# Designing a nanobody against a Mycenaceae DRBM domain-containing protein

Target sequence: MASSVTRMNNYLQSKGQAHLLSWSESSSGPSNQIAWTIQCKVDGDVLGTGVADTKASAREAAASQALQTLGL

Starting nanobody (numbered sequentially, like the target): QVQLVESGGGLVQAGGSLRLSCAASGRTYFIQEMGWFRQAPGKEREFVAAIKWLDGSTYYADSVKGRFTISRDNAKNTVYLQMNSLKPEDTAVYYCAAPIGHIDIRSSEAKNYWGQGTQVTVSS

The predicted pose of the binder on its target:
């Protein structure tokens, strides 16, 4: 099963729009409890936001939400 | 938002062919299905054909199966309707449509973006 990040890339590639995909990343919290917040954006529109203790998990969560926003 | 612009309509003799185009612009990353409806004078708008963007699945009204083919050009966000073996009964204004949200384009509850329509007239 492809990751949500991969599925987002594949979807936008199918529409010729892969170049519109971008991500924002920020972290917060004390050093022993860092929370990563990542936004999945298409053409500047935030389509999903993920929060997790690693960048990879936050990115996957953001992509998963973006897929849901697009109805995929 | 999304704008849909049709082209390719015209007058053709029965048995002839026409190819309609519909170009989408705007926030097209939300579009996952595009299709065609038609409306003849005095009749309700009826479904003709649709294509789902992700897997390329196509759907046709029974009255056009085997004669019409829907296709897409991903890079141009454009769908085409190739209409062959045209009959006078195919005379109508043809509208391009794309559903708003996740509702199937054929659903009576679908809210669609609509083009302005293009006239197709098939003479005997």
């Amino acid at each position: 099963m492809a990751s949500s990040v991969t599925r987002m890339n594949n979807y936008l590639q199918s529409k010729g729009q892969a170049h519109l995909l971008s991500w924002s990343e920020s972290s917060s919290g004390p050093s022993n409890q860092i929370a990563w917040t990542i936004q999945c954006k298409v053409d500047g529109d935030v389509l999903g936001t993920g929060v997790a203790d690693t960048k990879a998990s936050a990115r996957e969560a953001a992509a998963s939400q973006a897929l849901q926003t697009l109805g995929l | 938002q999304v704008q849909l612009v049709e082209s390719g309509g015209g007058l053709v003799q029965a048995g002839g062919s026409l190819r309609l185009s519909c170009a989408a612009s705007g926030r097209t990353y939300f579009i996952q299905e595009m299709g065609w409806f038609r409306q003849a004078p005095g009749k309700e708008r009826e479904f003709v054909a649709a294509i789902k963007w992700l897997d390329g699945s196509t759907y046709y009204a029974d009255s056009v199966k085997g004669r019409f083919t829907i296709s897409r050009d991903n890079a141009k966000n454009t769908v085409y309707l190739q209409m062959n073996s045209l009959k006078p009964e195919d005379t109508a204004v043809y509208y391009c449509a794309a559903p708003i949200g996740h509702i199937d384009i054929r659903s009576s509850e679908a809210k669609n973006y609509w083009g302005q329509g293009t006239q197709v007239t098939v003479s005997s």

However plausible they seem, all structures and binding effects here are computed, not measured.

## Variant 1

Problem: Is Tyr29→Phe/Phe30→Tyr in the binder's CDR1 bad news for binding?

Solution: No, it is predicted to be good news, and this becomes the working design. Position 29 gives up its hydrogen bond to target Asp45, but adds contacts with target Leu12 and Leu20 and a backbone bond to Gln17. Tyr30 now bonds to Asp45 and reaches Leu47 as well as Leu70. The hydroxyl may be better placed at 30, leaving an apolar ring among the target's hydrophobic side chains.

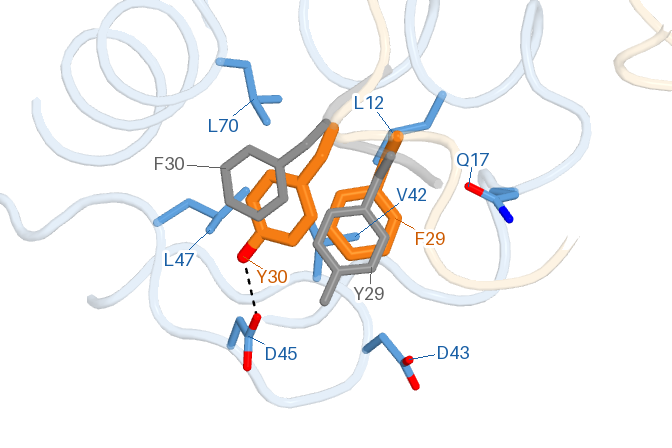
Tyr29→Phe/Phe30→Tyr near target Gln17, Asp45 and Leu47, with old side chains gray, new ones orange and target residues blue. These views use one predicted model apiece and draw its polar contacts as dashes; the text follows the consensus of the predictions, so the two can differ.

## Variant 2

Problem: Is Ile31→Tyr/Trp53→Glu, in CDR1 and CDR2, an upgrade?

Solution: No, it is a large predicted downgrade, with no reliable binding geometry. Ile31's backbone bonds to target Tyr11 and Lys15, while Trp53 meets Ser14 and Lys15. Extra bulk at 31 or new charge at 53 might disturb this helical patch.

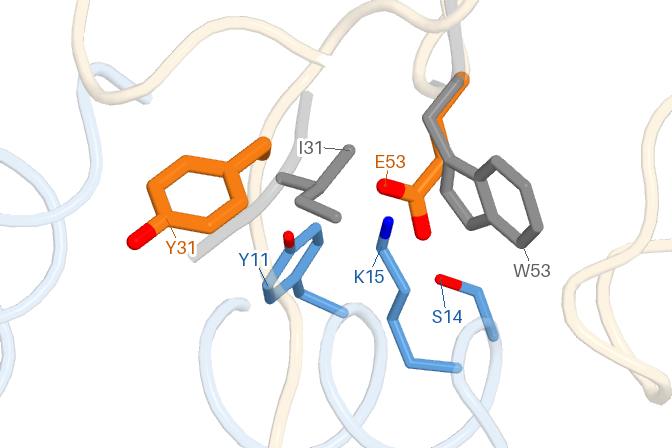
Ile31→Tyr/Trp53→Glu overlaid on the earlier pose, near target Tyr11, Ser14 and Lys15.

## Variant 3

Problem: With Arg27→Lys/Ser108→Pro, does the binder become less sticky?

Solution: No, it is predicted to become stickier, and both mutations are kept. Lys27 retains the salt bridge to target Asp45 and lies against that residue, but drops arginine's bonds to Asp43. Position 108, in CDR3, has no lasting target contact before or after. The contacts do not explain the gain.

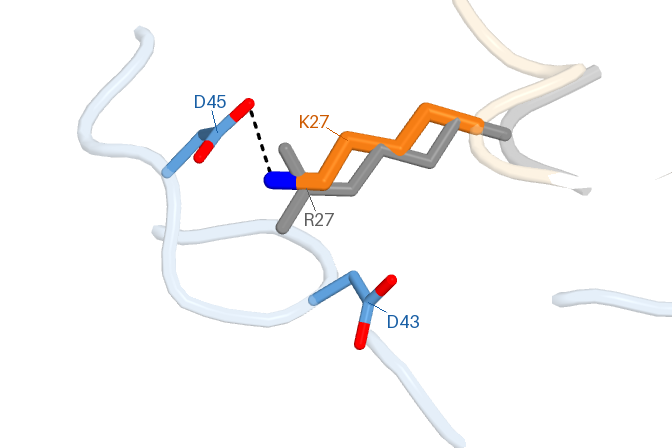
Arg27→Lys beside target Asp43 and Asp45.

## Variant 4

Problem: Is it true that Lys27→Arg/Gln32→Asn/Trp53→Leu leaves binding unaffected?

Solution: No, predicted binding drops, so the working design stays. Arg27 regains target Asp43. The shorter Asn32 keeps hydrogen bonds to target Tyr11 and Leu70 but no longer nestles against Tyr11, and Leu53 only grazes Lys15. Binder Asn77 also loses its bond to Lys15. A looser fit may outweigh the added salt bridge.

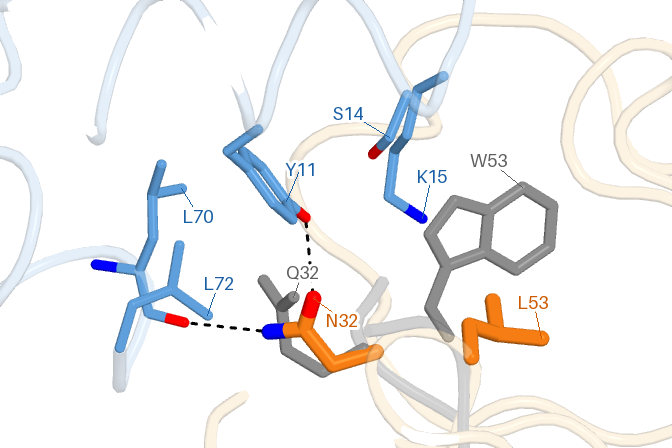
Gln32→Asn/Trp53→Leu near target Tyr11, Lys15 and Leu70.

## Variant 5

Problem: Quick check on Ile31→Arg/Gln32→Tyr: gain, loss, or wash?

Solution: A large predicted loss, leaving the binder's placement uncertain. Ile31 bonds through its backbone to target Lys15, and Gln32 links target Tyr11 to the Leu70 backbone. Arginine might repel Lys15, or tyrosine might be too large for that link.

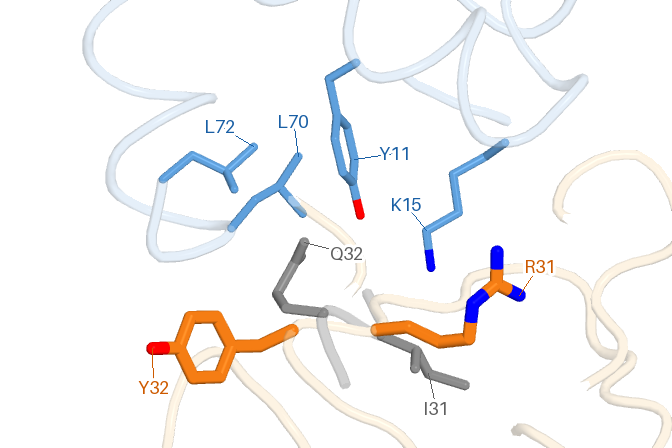
Ile31→Arg/Gln32→Tyr overlaid on the earlier pose, near target Tyr11, Lys15 and Leu70.

## Variant 6

Problem: If Tyr30→Ala/Ile31→Val were adopted, would it be worth keeping?

Solution: No, predicted binding declines sharply and no dependable complex emerges. Alanine lacks the hydroxyl that bonds to target Asp45 and the ring that covers Leu47 and Leu70. It is the likelier cause, since valine could still supply position 31's backbone bond.

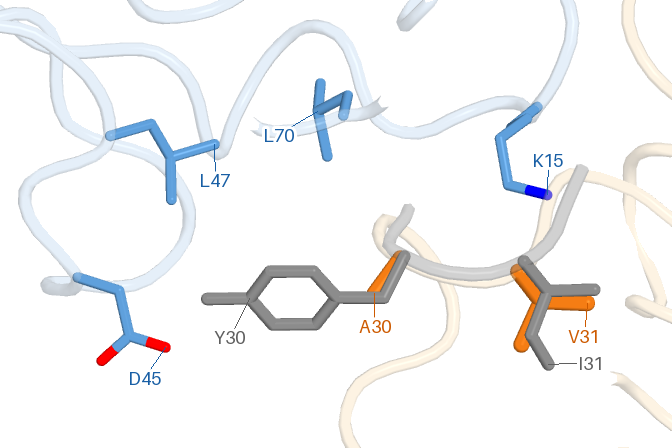
Tyr30→Ala/Ile31→Val near target Lys15, Asp45, Leu47 and Leu70.

## Variant 7

Problem: Is Lys27→Thr/Thr28→His/Trp53→Tyr bad news for binding?

Solution: Yes, very bad news in the prediction, which cannot place the binder with confidence. Thr27 has no charge to pair with target Asp45. His28 replaces a small residue bonded to target Lys15 and Gln17, and Tyr53 shrinks the ring against Lys15. Any of these could contribute.

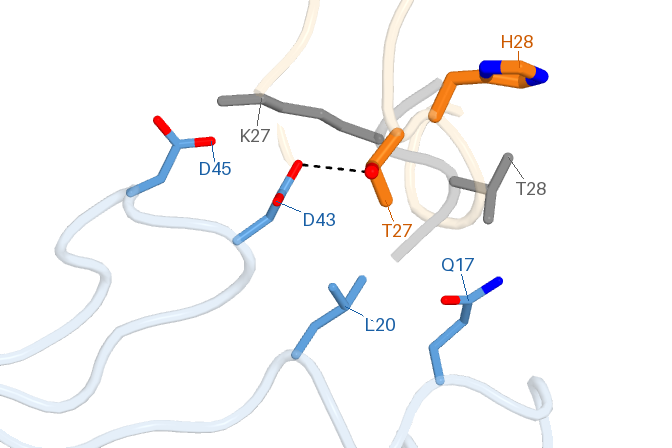
Lys27→Thr/Thr28→His near target Gln17, Asp43 and Asp45.

## Variant 8

Problem: Is Gly26→Asn/Tyr30→Leu an upgrade?

Solution: No, it is a steep predicted downgrade, without a trustworthy pose. Leucine is hydrophobic like target Leu47 and Leu70, but cannot copy Tyr30's bond to Asp45. Gly26 only brushes target Gln17, though its flexibility may help shape CDR1.

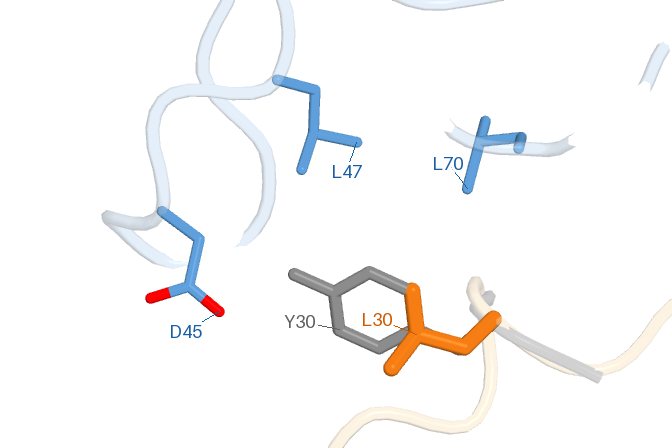
Tyr30→Leu near target Asp45, Leu47 and Leu70.

## Variant 9

Problem: With Ile31→Val/Leu54→Val/His102→Leu, does the binder become less sticky?

Solution: No, it is modelled as stickier and becomes the working design. Val31 keeps the backbone bond to target Lys15. Val54 stays against target Tyr11 but loses Leu72, and Leu102 in CDR3 rests on target Gly71 as histidine did. No new contact accounts for the gain. Valine's acceptability here points to Ala30 as the trouble in variant 6.

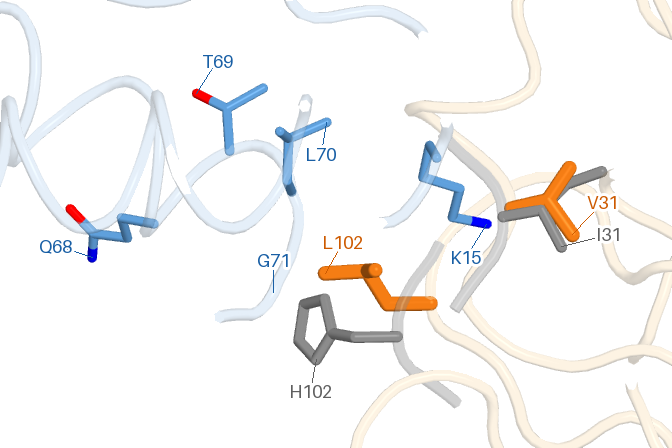
Ile31→Val/His102→Leu near target Lys15, Leu70 and Gly71.

## Variant 10

Problem: Is it true that Phe29→Tyr/Tyr30→Phe leaves binding unaffected?

Solution: No, computed binding falls, and the pair is discarded. Reversing variant 1 hands the hydrogen bond with target Asp45 back to position 29, which loses target Leu47. The backbone bonds from binder positions 26 and 29 to target Gln17 also vanish. The loop again seems to sit better with the hydroxyl at 30.

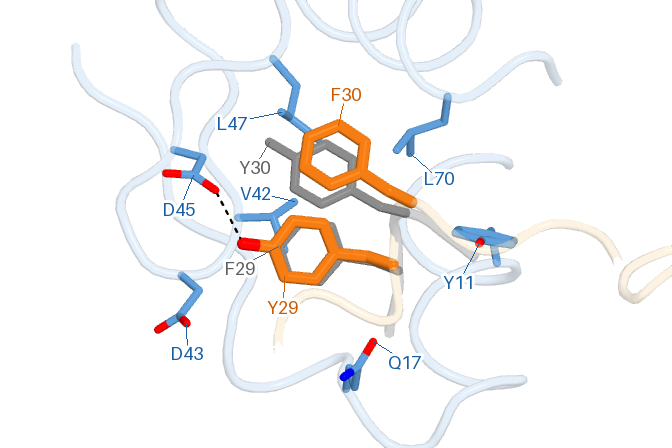
Phe29→Tyr/Tyr30→Phe near target Gln17, Asp45 and Leu47.

## Variant 11

Problem: Gain, loss, or wash for Gly26→Ser/Thr28→Asp/Val31→Tyr?

Solution: A heavy predicted loss, with the binding mode unresolved. All the replaced residues hydrogen-bond to target Lys15 or Gln17, largely through their backbones. New side chains could distort that arrangement, and tyrosine at 31 again accompanies a collapse.

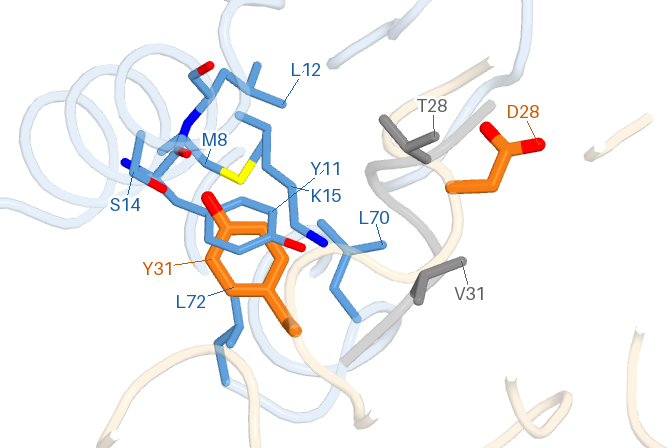
Thr28→Asp/Val31→Tyr overlaid on the earlier pose, near target Tyr11, Lys15 and Leu70.

## Variant 12

Problem: Would Lys27→Ser/Tyr30→Lys/Val31→Asp be worth keeping?

Solution: No, predicted binding declines steeply and no credible pose remains. Ser27 cannot form the salt bridge to target Asp45. Lys30 might offer one, but sacrifices the ring against target Leu47 and Leu70, while Asp31 puts charge in a previously apolar spot.

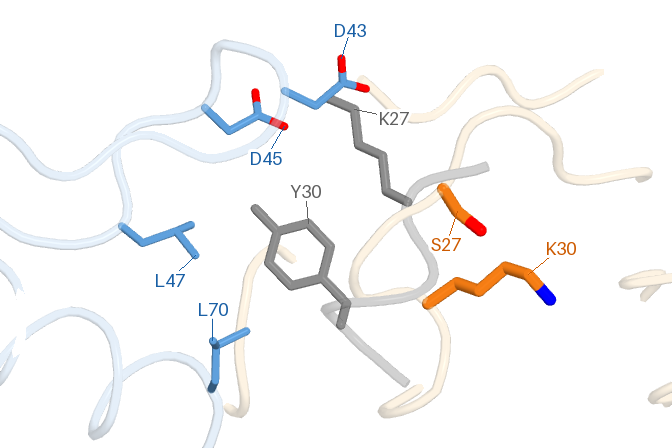
Lys27→Ser/Tyr30→Lys near target Asp45, Leu47 and Leu70.

## Variant 13

Problem: Is Trp53→Gln/Asn112→Leu bad news for binding?

Solution: No, the prediction brings good news, and both mutations join the working design. Where tryptophan leans on target Lys15, Gln53 only skims Tyr11, Ser14 and Lys15. Position 112 in CDR3 still has no stable target contact. Binder Phe29 picks up target Leu20, while Gln32 loses its packing against Tyr11. The gain has no clear source, but a large ring at 53 appears dispensable.

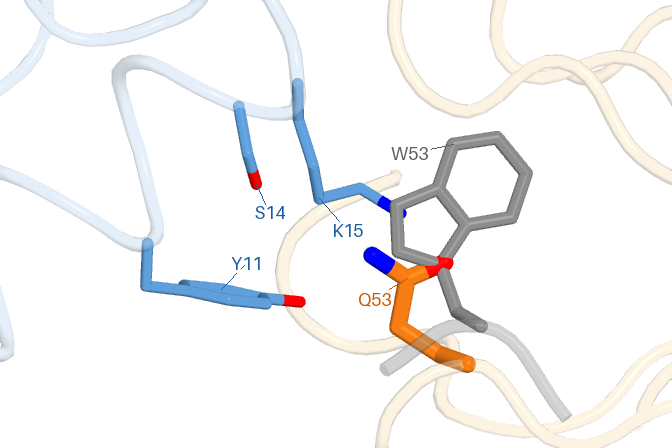
Trp53→Gln near target Tyr11, Ser14 and Lys15.

## Variant 14

Problem: Is Phe29→Tyr/Leu102→Asp an upgrade?

Solution: No, it is a major predicted downgrade. Tyr29 adds hydrogen bonds to target Asp45 and the Val42 backbone, but loses Gln17 and Leu47, as in variant 10. Asp102 still touches target Gly71, where shielding a charge from water may be costly. Either mutation could be responsible.

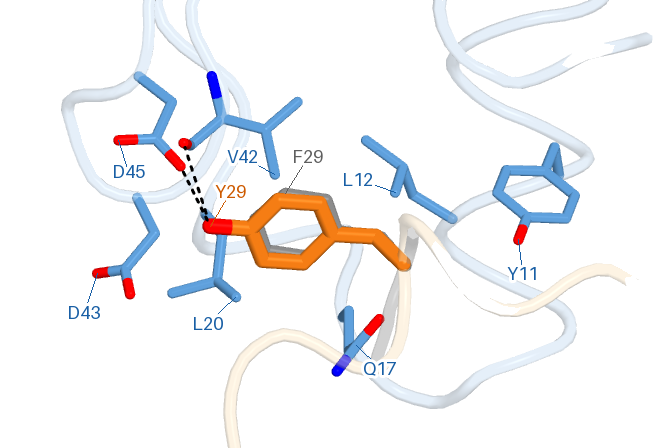
Phe29→Tyr near target Gln17, Val42 and Asp45.

## Variant 15

Problem: With Lys27→Tyr/Gln32→Trp, does the binder become less sticky?

Solution: Yes, far less sticky in the prediction, with no convincing docked arrangement. Tyr27 removes the charge facing target Asp45. Tryptophan probably cannot reproduce the slender Gln32's bonds to target Tyr11 and Leu70.

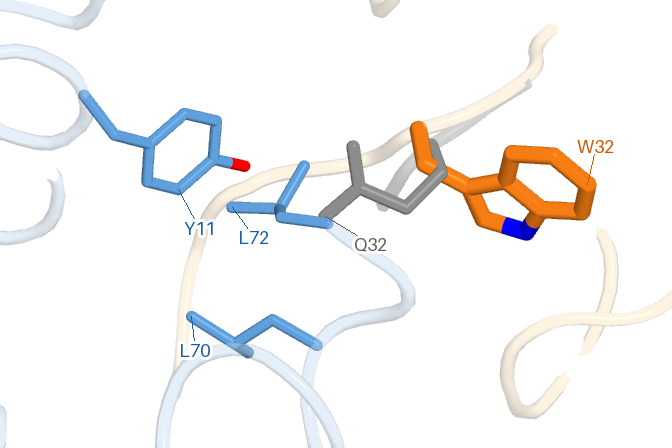
Gln32→Trp overlaid on the earlier pose, near target Tyr11, Leu70 and Leu72.

## Variant 16

Problem: Is it true that Lys27→His/Thr28→Leu leaves binding unaffected?

Solution: No, predicted binding plunges and the pose becomes doubtful. Histidine is mostly neutral, so probably a poor salt-bridge partner for target Asp45. Leucine lacks the hydroxyl that Thr28 offers target Gln17.

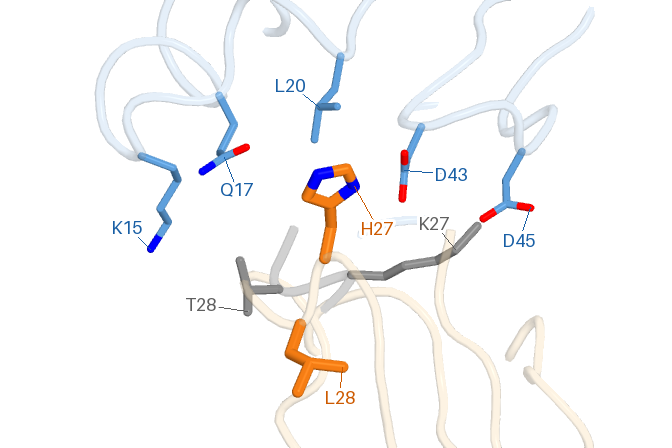
Lys27→His/Thr28→Leu near target Lys15, Gln17 and Asp45.

## Variant 17

Problem: Gain, loss, or wash for Lys27→Arg/Tyr30→Arg?

Solution: A large predicted loss. Both arginines form salt bridges with target Asp45, and Arg27 also reaches Asp43, but position 30 loses target Leu47 and Leu70. Since Arg27 is tolerated in variant 1, the missing ring is the likelier cause.

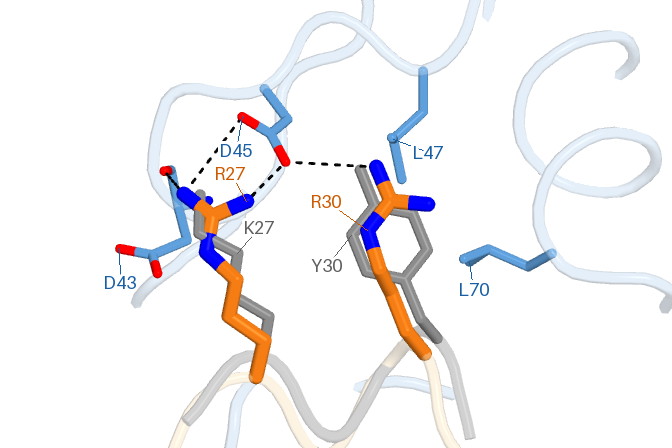
Lys27→Arg/Tyr30→Arg near target Asp43, Asp45, Leu47 and Leu70.

## The final design

Variant 13 is the best overall, carrying the mutations of variants 1, 3 and 9 along with its own. It is predicted to bind far better than the start, with a confidently modelled interface.

Final sequence: QVQLVESGGGLVQAGGSLRLSCAASGKTFYVQEMGWFRQAPGKEREFVAAIKQVDGSTYYADSVKGRFTISRDNAKNTVYLQMNSLKPEDTAVYYCAAPIGLIDIRSPEAKLYWGQGTQVTVSS

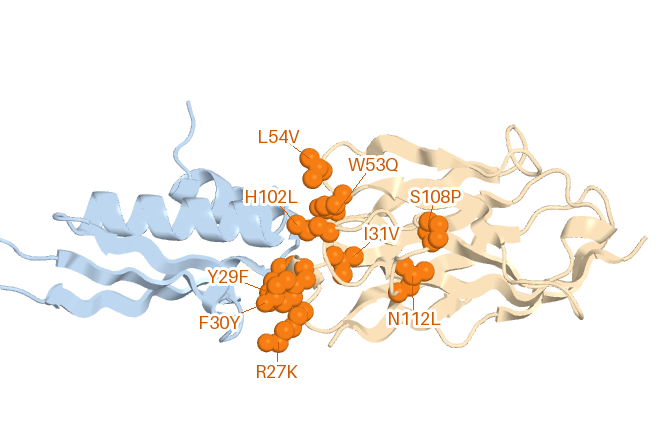
The final complex, with the target pale blue, the binder pale orange and side chains that differ from the start as orange spheres.

## What this target wants

The predictions favor an interface carried by CDR1. Binder position 27 suits a positive charge, Lys in the best design, facing target Asp45. Small, polar Thr28 bonds to target Lys15 and Gln17. Position 29 suits Phe against target Leu20, Val42 and Leu47. Position 30 suits Tyr, which combines a bond to target Asp45 with a ring over Leu47 and Leu70. Position 31 accepts Val or Ile, and Gln32 spans target Tyr11 and Leu70. At the edges, binder Asn77 bonds to target Lys15, and Leu102 covers target Gly71.

The predictions disfavor losing the charge at 27, replacing Gly26, Thr28 or Tyr30, placing bulky or charged residues at 31, and putting aromatics at 32. Extra salt bridges do not appear to repay lost hydrophobic contact. Because every variant combines mutations, these preferences remain inferences.